Engineer: The target is a polymerase beta nucleotidyltransferase domain-containing protein from Ferroplasmaceae.

Target sequence: MSSTINYIKKLDKQNKIKFIVNYGSYANGTFHNGSDIDLCIYYDGNQDERNKFRLNVLSEINDIFDVHIFQDLPLYIRFSVLKGKILYYKDKDIYDIFRKTIEEFEDYKRGYYDYINLEKIQ

Starting minibinder sequence: MLSEKDREKFREAAREFVKKHGNVSGYNAYRFVLLFLFKDADPETPEEFNEYKEELEELFEEVREEVLSQ

Analyst: All structures and binding outcomes discussed here are computed predictions, not measurements.

Engineer: What happens with binder Phe49 to Trp, in helix 3?

Analyst: Predicted affinity is about unchanged, so the starting design remains the reference. Both rings rest against target Ile86 and Tyr95, and Trp also reaches Phe98. The pose shifts and binder His21 meets target Asn117, but the added contacts bring no net benefit.

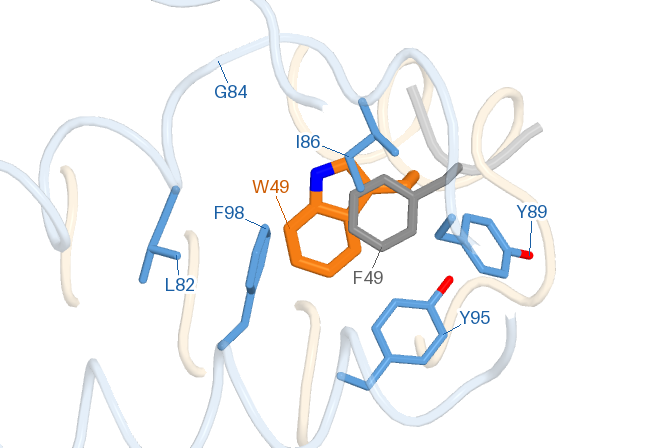
Binder Phe49 to Trp, with the old side chain gray, the new one orange, and target residues including Ile86, Tyr95 and Phe98 blue. These views use one predicted model apiece and draw its polar contacts as dashes; the discussion ignores those that don't recur across predictions.

Engineer: And Lys53 to Arg, in the same binder helix?

Analyst: Predicted affinity rises, and this variant becomes the reference. Lys hydrogen-bonds to the target backbone at Lys83 and Gly84, whereas Arg bonds at Leu82 and Gly84. Its broad guanidinium group may suit the spacing of those carbonyls better.

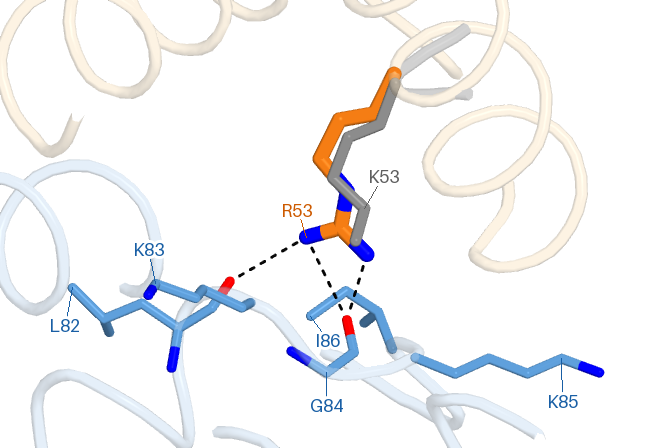
Binder Lys53 to Arg beside target Leu82, Lys83 and Gly84.

Engineer: What about binder Phe17 to Ile, in helix 1, with Arg53 to Pro?

Analyst: The pair is predicted to impair binding severely, and no reliable pose emerges. Phe17 has no stable target contact in the reference. Proline cannot make Arg53's hydrogen bonds and tends to break helices, so it is the likelier cause, though this variant cannot separate the two.

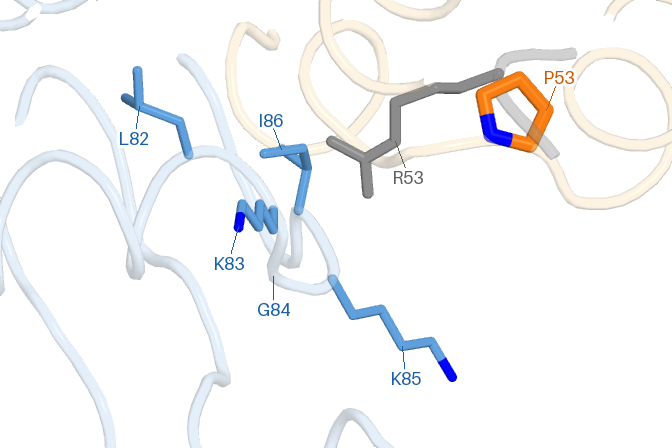
Binder Arg53 to Pro, overlaid on the reference pose near target Leu82 and Gly84.

Engineer: Suppose the binder takes Tyr30 to Val, in helix 2, and Arg53 to Asp.

Analyst: The modelled interaction gets weaker. Tyr30 bonds to the target backbone at Leu82 and Lys83 and touches Ile102, while Val only lies against Phe79 and Lys83. Asp53 makes no lasting contact. Both substitutions remove hydrogen-bond donors, and new bonds elsewhere to target Tyr89 and Tyr95 apparently cannot compensate.

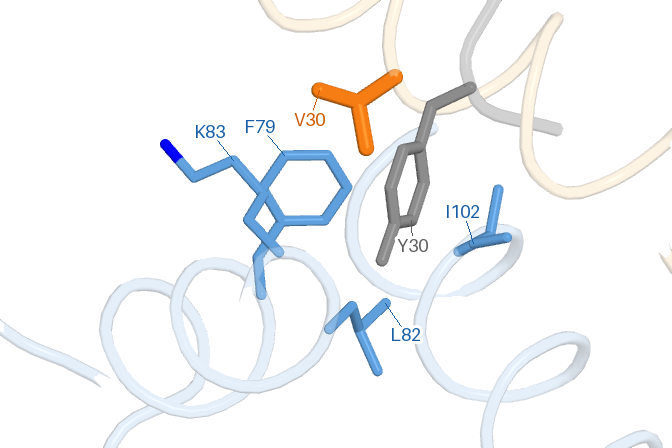
Binder Tyr30 to Val among target Phe79, Leu82, Lys83 and Ile102.

Engineer: How do Arg31 to Lys in binder helix 2 and Pro46 to Ala in helix 3 fare?

Analyst: Predicted affinity is higher, and both enter the reference. Lys31 keeps Arg's contact with target Ile102 and forms a salt bridge to Glu106. Ala46 retains Pro's contacts with target Ile86, Leu87 and Tyr89 but leaves Tyr88. The salt bridge may help, although either substitution could be responsible.

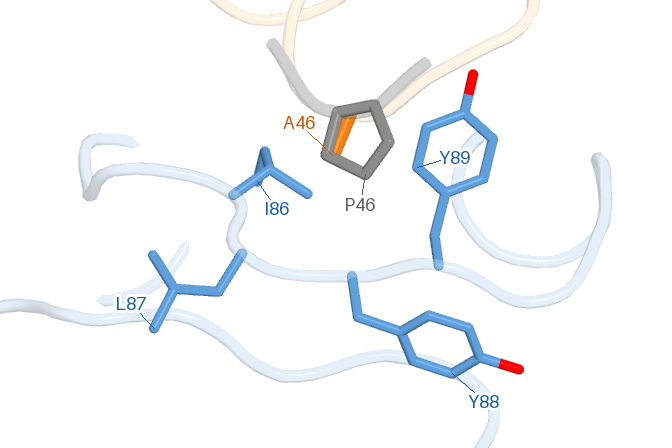
Binder Pro46 to Ala beside target Ile86, Leu87, Tyr88 and Tyr89.

Engineer: What follows from Lys31 to Gln with Phe38 to Gly, both in binder helix 2?

Analyst: Predicted affinity rises sharply, making this the reference. Gln31 stays against target Ile102 but gives up the salt bridge. Phe38's contacts with target Tyr95 and Arg99 give way to a hydrogen bond from the Gly backbone to Lys92. Binder Leu37 now reaches target Tyr95, and binder Phe49 reaches Ile94. Removing the ring may let the helices settle closer, but its effect is not isolated.

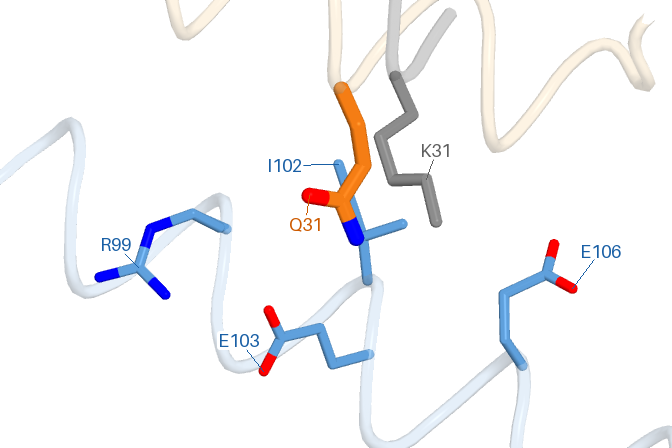
Binder Lys31 to Gln near target Ile102 and Glu106.

Engineer: At those same positions, what about Gln31 to Glu and Gly38 to Leu?

Analyst: That variant is far inferior by the score. Glu31 trades target Ile102 for Phe79 and a salt bridge with Lys109, but sits near the negative Glu106. Leu38 touches target Tyr95 and Phe98, while the Lys92 backbone bond and binder Phe49's contact with Ile94 disappear. Repulsion and renewed bulk are both plausible causes.

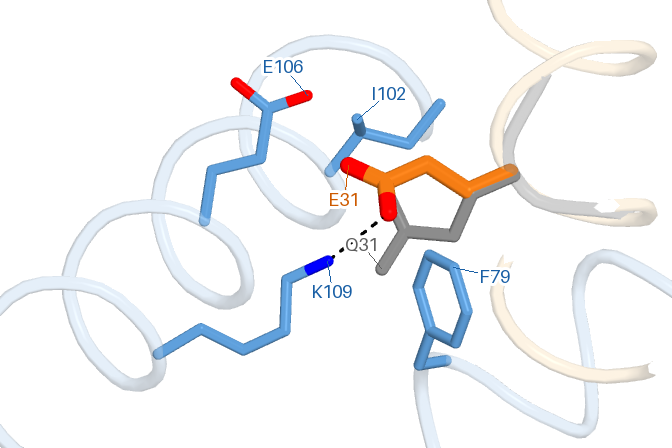
Binder Gln31 to Glu near target Phe79, Glu106 and Lys109, with the old binder overlaid on the new pose.

Engineer: And Tyr27 to Ser with Gln31 to His, also in binder helix 2?

Analyst: Together they are predicted to improve binding, and both join the reference. Ser27 loses Tyr's contacts with target Phe105 and Lys109, stays against Phe79 and gains a hydrogen bond to Glu106. His31 extends beyond target Ile102 to Arg99 and bonds to Glu103. Binder Ser25 and Asn28 also engage Glu106, suggesting that compact polar groups suit this acidic stretch.

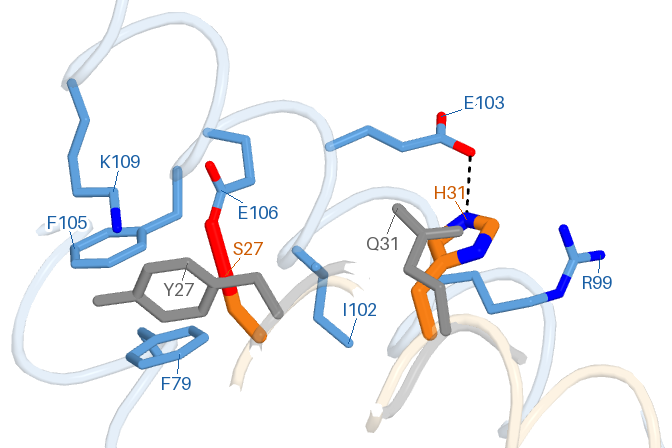
Binder Tyr27 to Ser and Gln31 to His facing target Phe79, Arg99, Ile102, Glu103 and Glu106.

Engineer: What does binder Arg53 to Pro do alone?

Analyst: Predicted affinity falls steeply, and the binder cannot be placed with confidence. Proline is therefore damaging without any change at binder position 17. It probably distorts helix 3, besides removing the group that bonds to target Leu82 and Gly84.

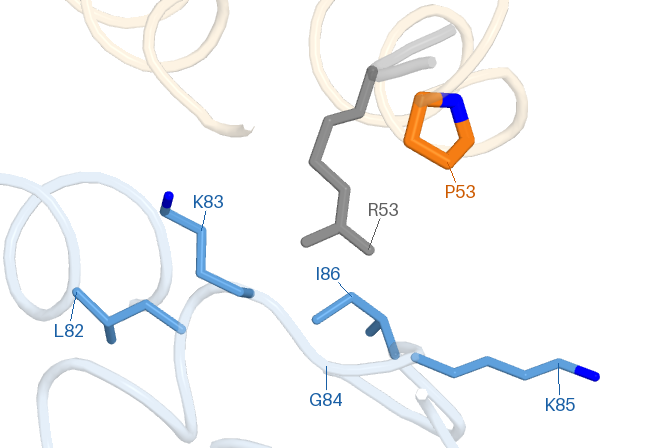
Binder Arg53 to Pro, superimposed on the reference pose beside target Leu82 through Ile86.

Engineer: How about binder Gly38 to Phe, with Asp42 to Val in the following loop?

Analyst: The modelled interaction gets much weaker. Phe38 contacts target Ile94 and Tyr95, but target Lys92 loses both its bond to the Gly38 backbone and its salt bridge with Asp42. Val42 finds no steady partner, and hydrogen bonds from binder Ser25 and His31 also go. Added hydrophobic contact seems a poor exchange for these polar links.

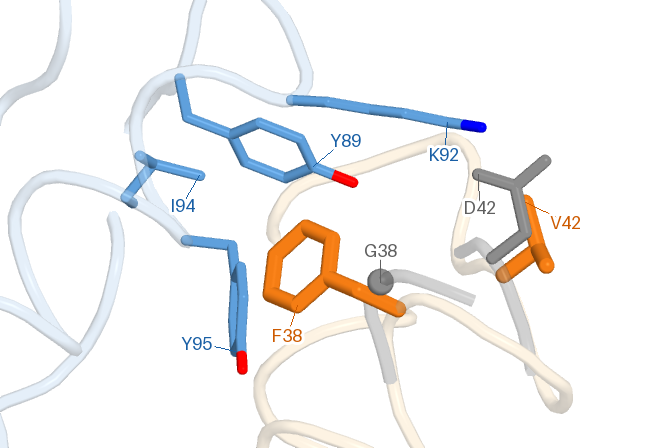
Binder Gly38 to Phe and Asp42 to Val near target Lys92, Ile94 and Tyr95.

Engineer: What is the result of binder Ala46 to Glu?

Analyst: Predicted affinity is lower. Ala sits against target Ile86 and Leu87. Glu keeps Leu87, adds Tyr88 and Tyr89 and bonds to the Tyr89 backbone, but leaves Ile86. The contacts alone don't explain the decline, though partly burying a charge may be costly.

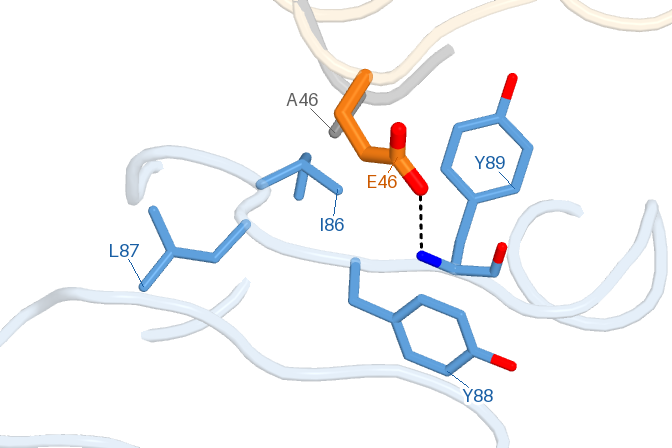
Binder Ala46 to Glu along target Ile86 through Tyr89.

Engineer: And binder Ser27 to Phe?

Analyst: It is inferior by the score. Phe still touches target Phe79 and Glu106 but has no hydroxyl to bond with the carboxylate. Binder Ser25 and Asn28 also lose Glu106, and binder Leu35 loses target Arg99, so the ring appears to unsettle its neighbours.

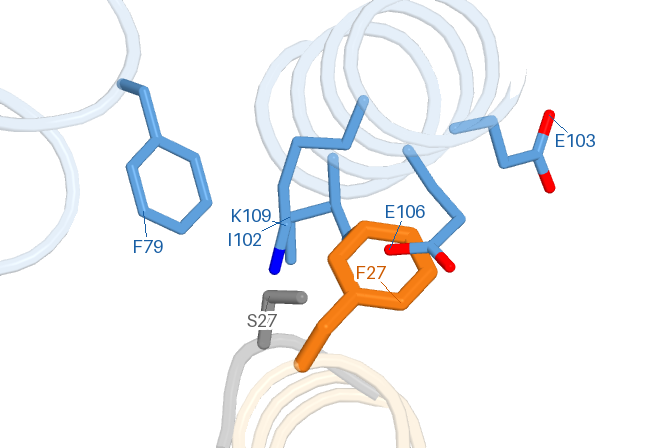
Binder Ser27 to Phe beside target Phe79 and Glu106.

Engineer: Take His31 to Asn with Leu37 to Arg, in binder helix 2.

Analyst: Predicted affinity is far lower, and the pose is too uncertain to read new contacts. The shorter Asn may miss target Glu103, and Arg puts a charge where Leu lies against target Tyr95. Either could contribute.

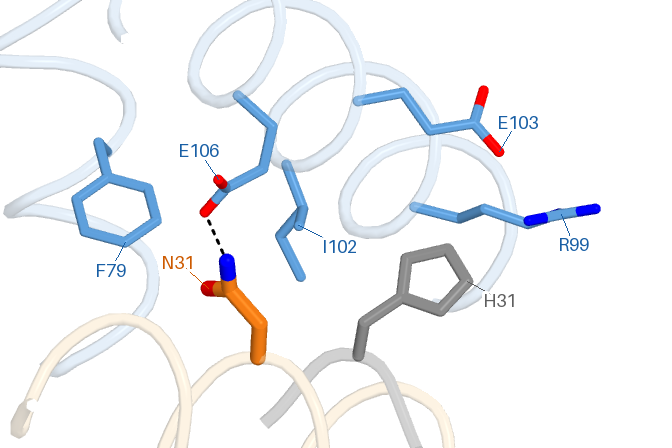
Binder His31 to Asn near target Arg99, Ile102 and Glu103.

Engineer: What about Ser25 to Pro, in the binder loop before helix 2, plus Tyr30 to Leu?

Analyst: These are predicted to impair binding greatly. Pro25 loses Ser's bond to target Glu106 and only grazes Lys109 and Ile121. Leu30 keeps target Ile102 but loses Leu82 and Lys83, including the Leu82 backbone bond. Hydrogen bonds from binder His31 and Gly38 vanish too, suggesting a disturbance across the interface.

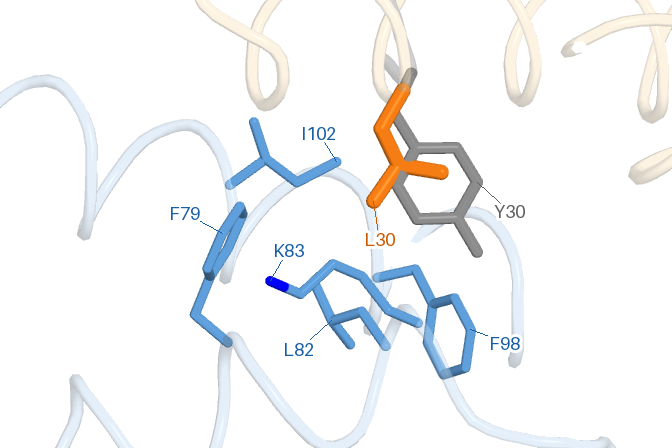
Binder Tyr30 to Leu among target Leu82, Lys83 and Ile102.

Engineer: How does binder Arg53 to Met compare?

Analyst: Predicted affinity falls a long way. Met makes no persistent contact where Arg bonds to target Leu82 and Gly84, and binder Asn28, Tyr30 and His31 lose interactions as well. Since Met is long and suits helices, the missing ingredient is probably Arg's charged, hydrogen-bonding tip.

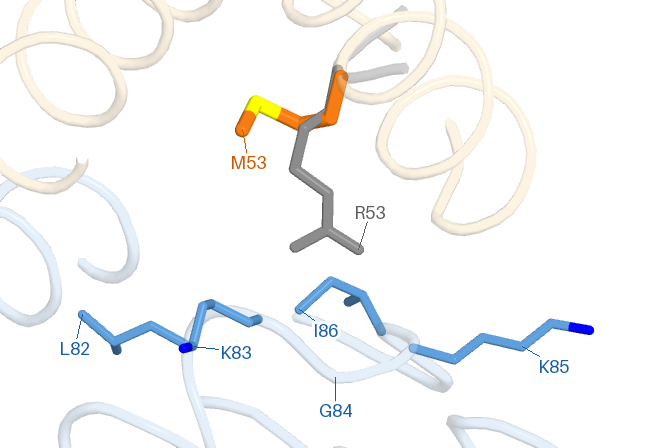
Binder Arg53 to Met beside target Leu82, Lys83 and Gly84.

Engineer: And Leu35 to Asp with Leu37 to Val, in binder helix 2?

Analyst: The modelled interaction weakens. Asp35 turns Leu's contact with target Arg99 into a salt bridge, Val37 still touches target Tyr95, and binder Ser27 gains a bond to Lys109. However, binder His31 loses target Glu103 and binder Leu34 loses Arg99. The new charge pair may come at its neighbours' expense.

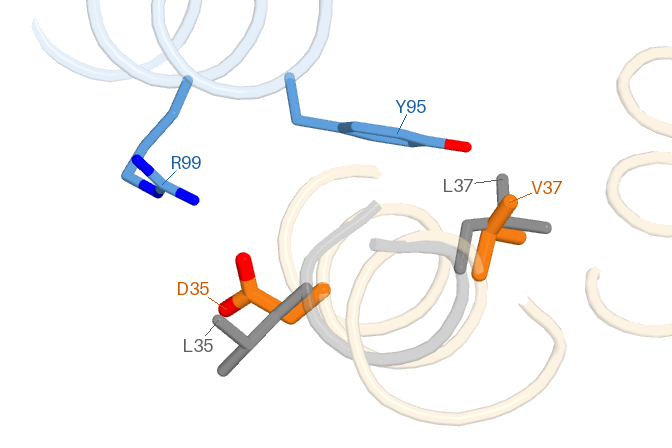
Binder Leu35 to Asp and Leu37 to Val with target Tyr95 and Arg99.

Engineer: What comes of Leu34 to Phe in binder helix 2 and Phe49 to Ile in helix 3?

Analyst: By the score, it is greatly inferior. Phe34 keeps target Phe98 and exchanges Arg99 for Tyr95 and Ile102, while Ile49 no longer reaches target Ile94. Despite new contacts with target Tyr89 and Lys109, binder Tyr30 and Gly38 lose their bonds to Leu82 and Lys92. Redistributing bulk may change how the helices sit.

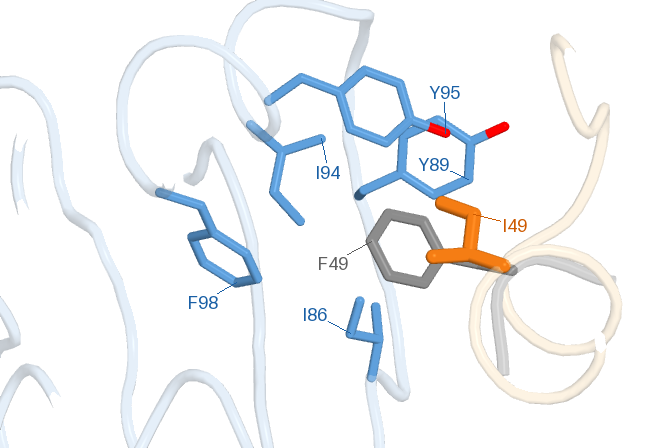
Binder Phe49 to Ile among target Ile86, Tyr89, Ile94 and Tyr95.

Engineer: What about Thr45 to Val, in the binder loop before helix 3, with Ala46 to Trp?

Analyst: Predicted affinity drops sharply, with no dependable pose. In the reference, Thr45 only brushes target Tyr89, and Ala46 fits against Ile86 and Leu87. Trp may be too large there, or Val may remove a cap on helix 3.

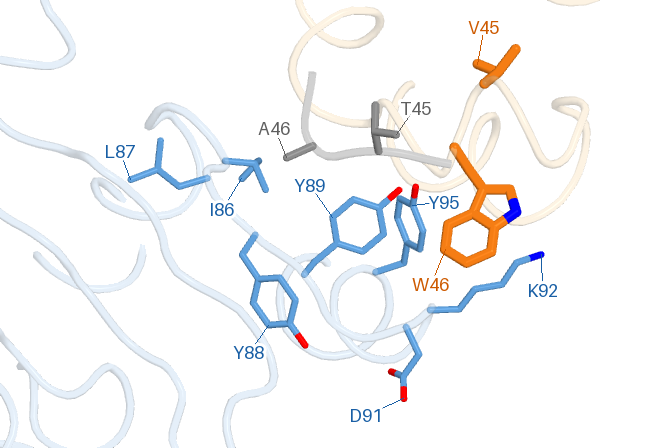
Binder Thr45 to Val and Ala46 to Trp, overlaid on the reference pose near target Ile86, Leu87 and Tyr89.

Engineer: Which design is best overall?

Analyst: The standing reference, carrying Tyr27 to Ser, Arg31 to His, Phe38 to Gly, Pro46 to Ala and Lys53 to Arg. Its predicted affinity is far higher than the starting design's, and its interface is modelled with confidence.

Final sequence: MLSEKDREKFREAAREFVKKHGNVSGSNAYHFVLLFLGKDADPETAEEFNEYREELEELFEEVREEVLSQ

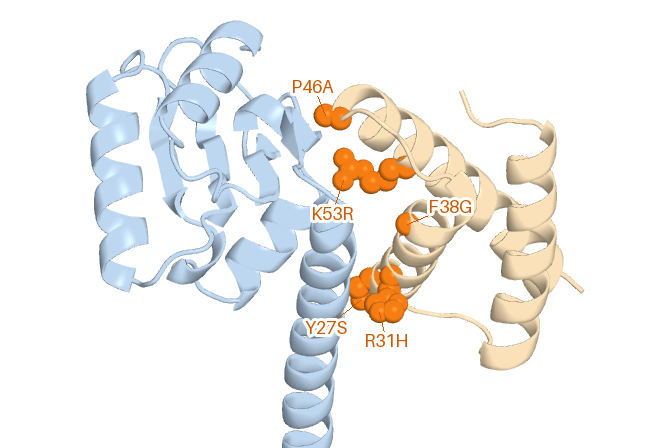
The whole final complex, with the target pale blue, the binder pale orange and side chains that differ from the start as orange spheres.

Engineer: So what does this target want from a binder?

Analyst: The predictions favor hydrogen bonds to its exposed backbone: binder Arg53 to target Leu82 and Gly84, Tyr30 to Leu82, and Asn50 to Ile86. They also favor compact donors at binder Ser25, Ser27 and His31, facing target Glu106 and Glu103.

Hydrophobic binder Leu34, Leu37 and Phe49 cover target Ile86, Ile94, Tyr95 and Phe98. Small residues are favored at binder 38 and 46, with the Gly38 backbone and acidic Asp42 holding target Lys92.

Single substitutions argue against Pro or Met at binder 53, Phe at 27 and Glu at 46. Less directly, paired ones argue against bulk at 38 or 46, acid at 31 and replacing Tyr30. Extra contacts tend not to raise predicted affinity when they cost these hydrogen bonds.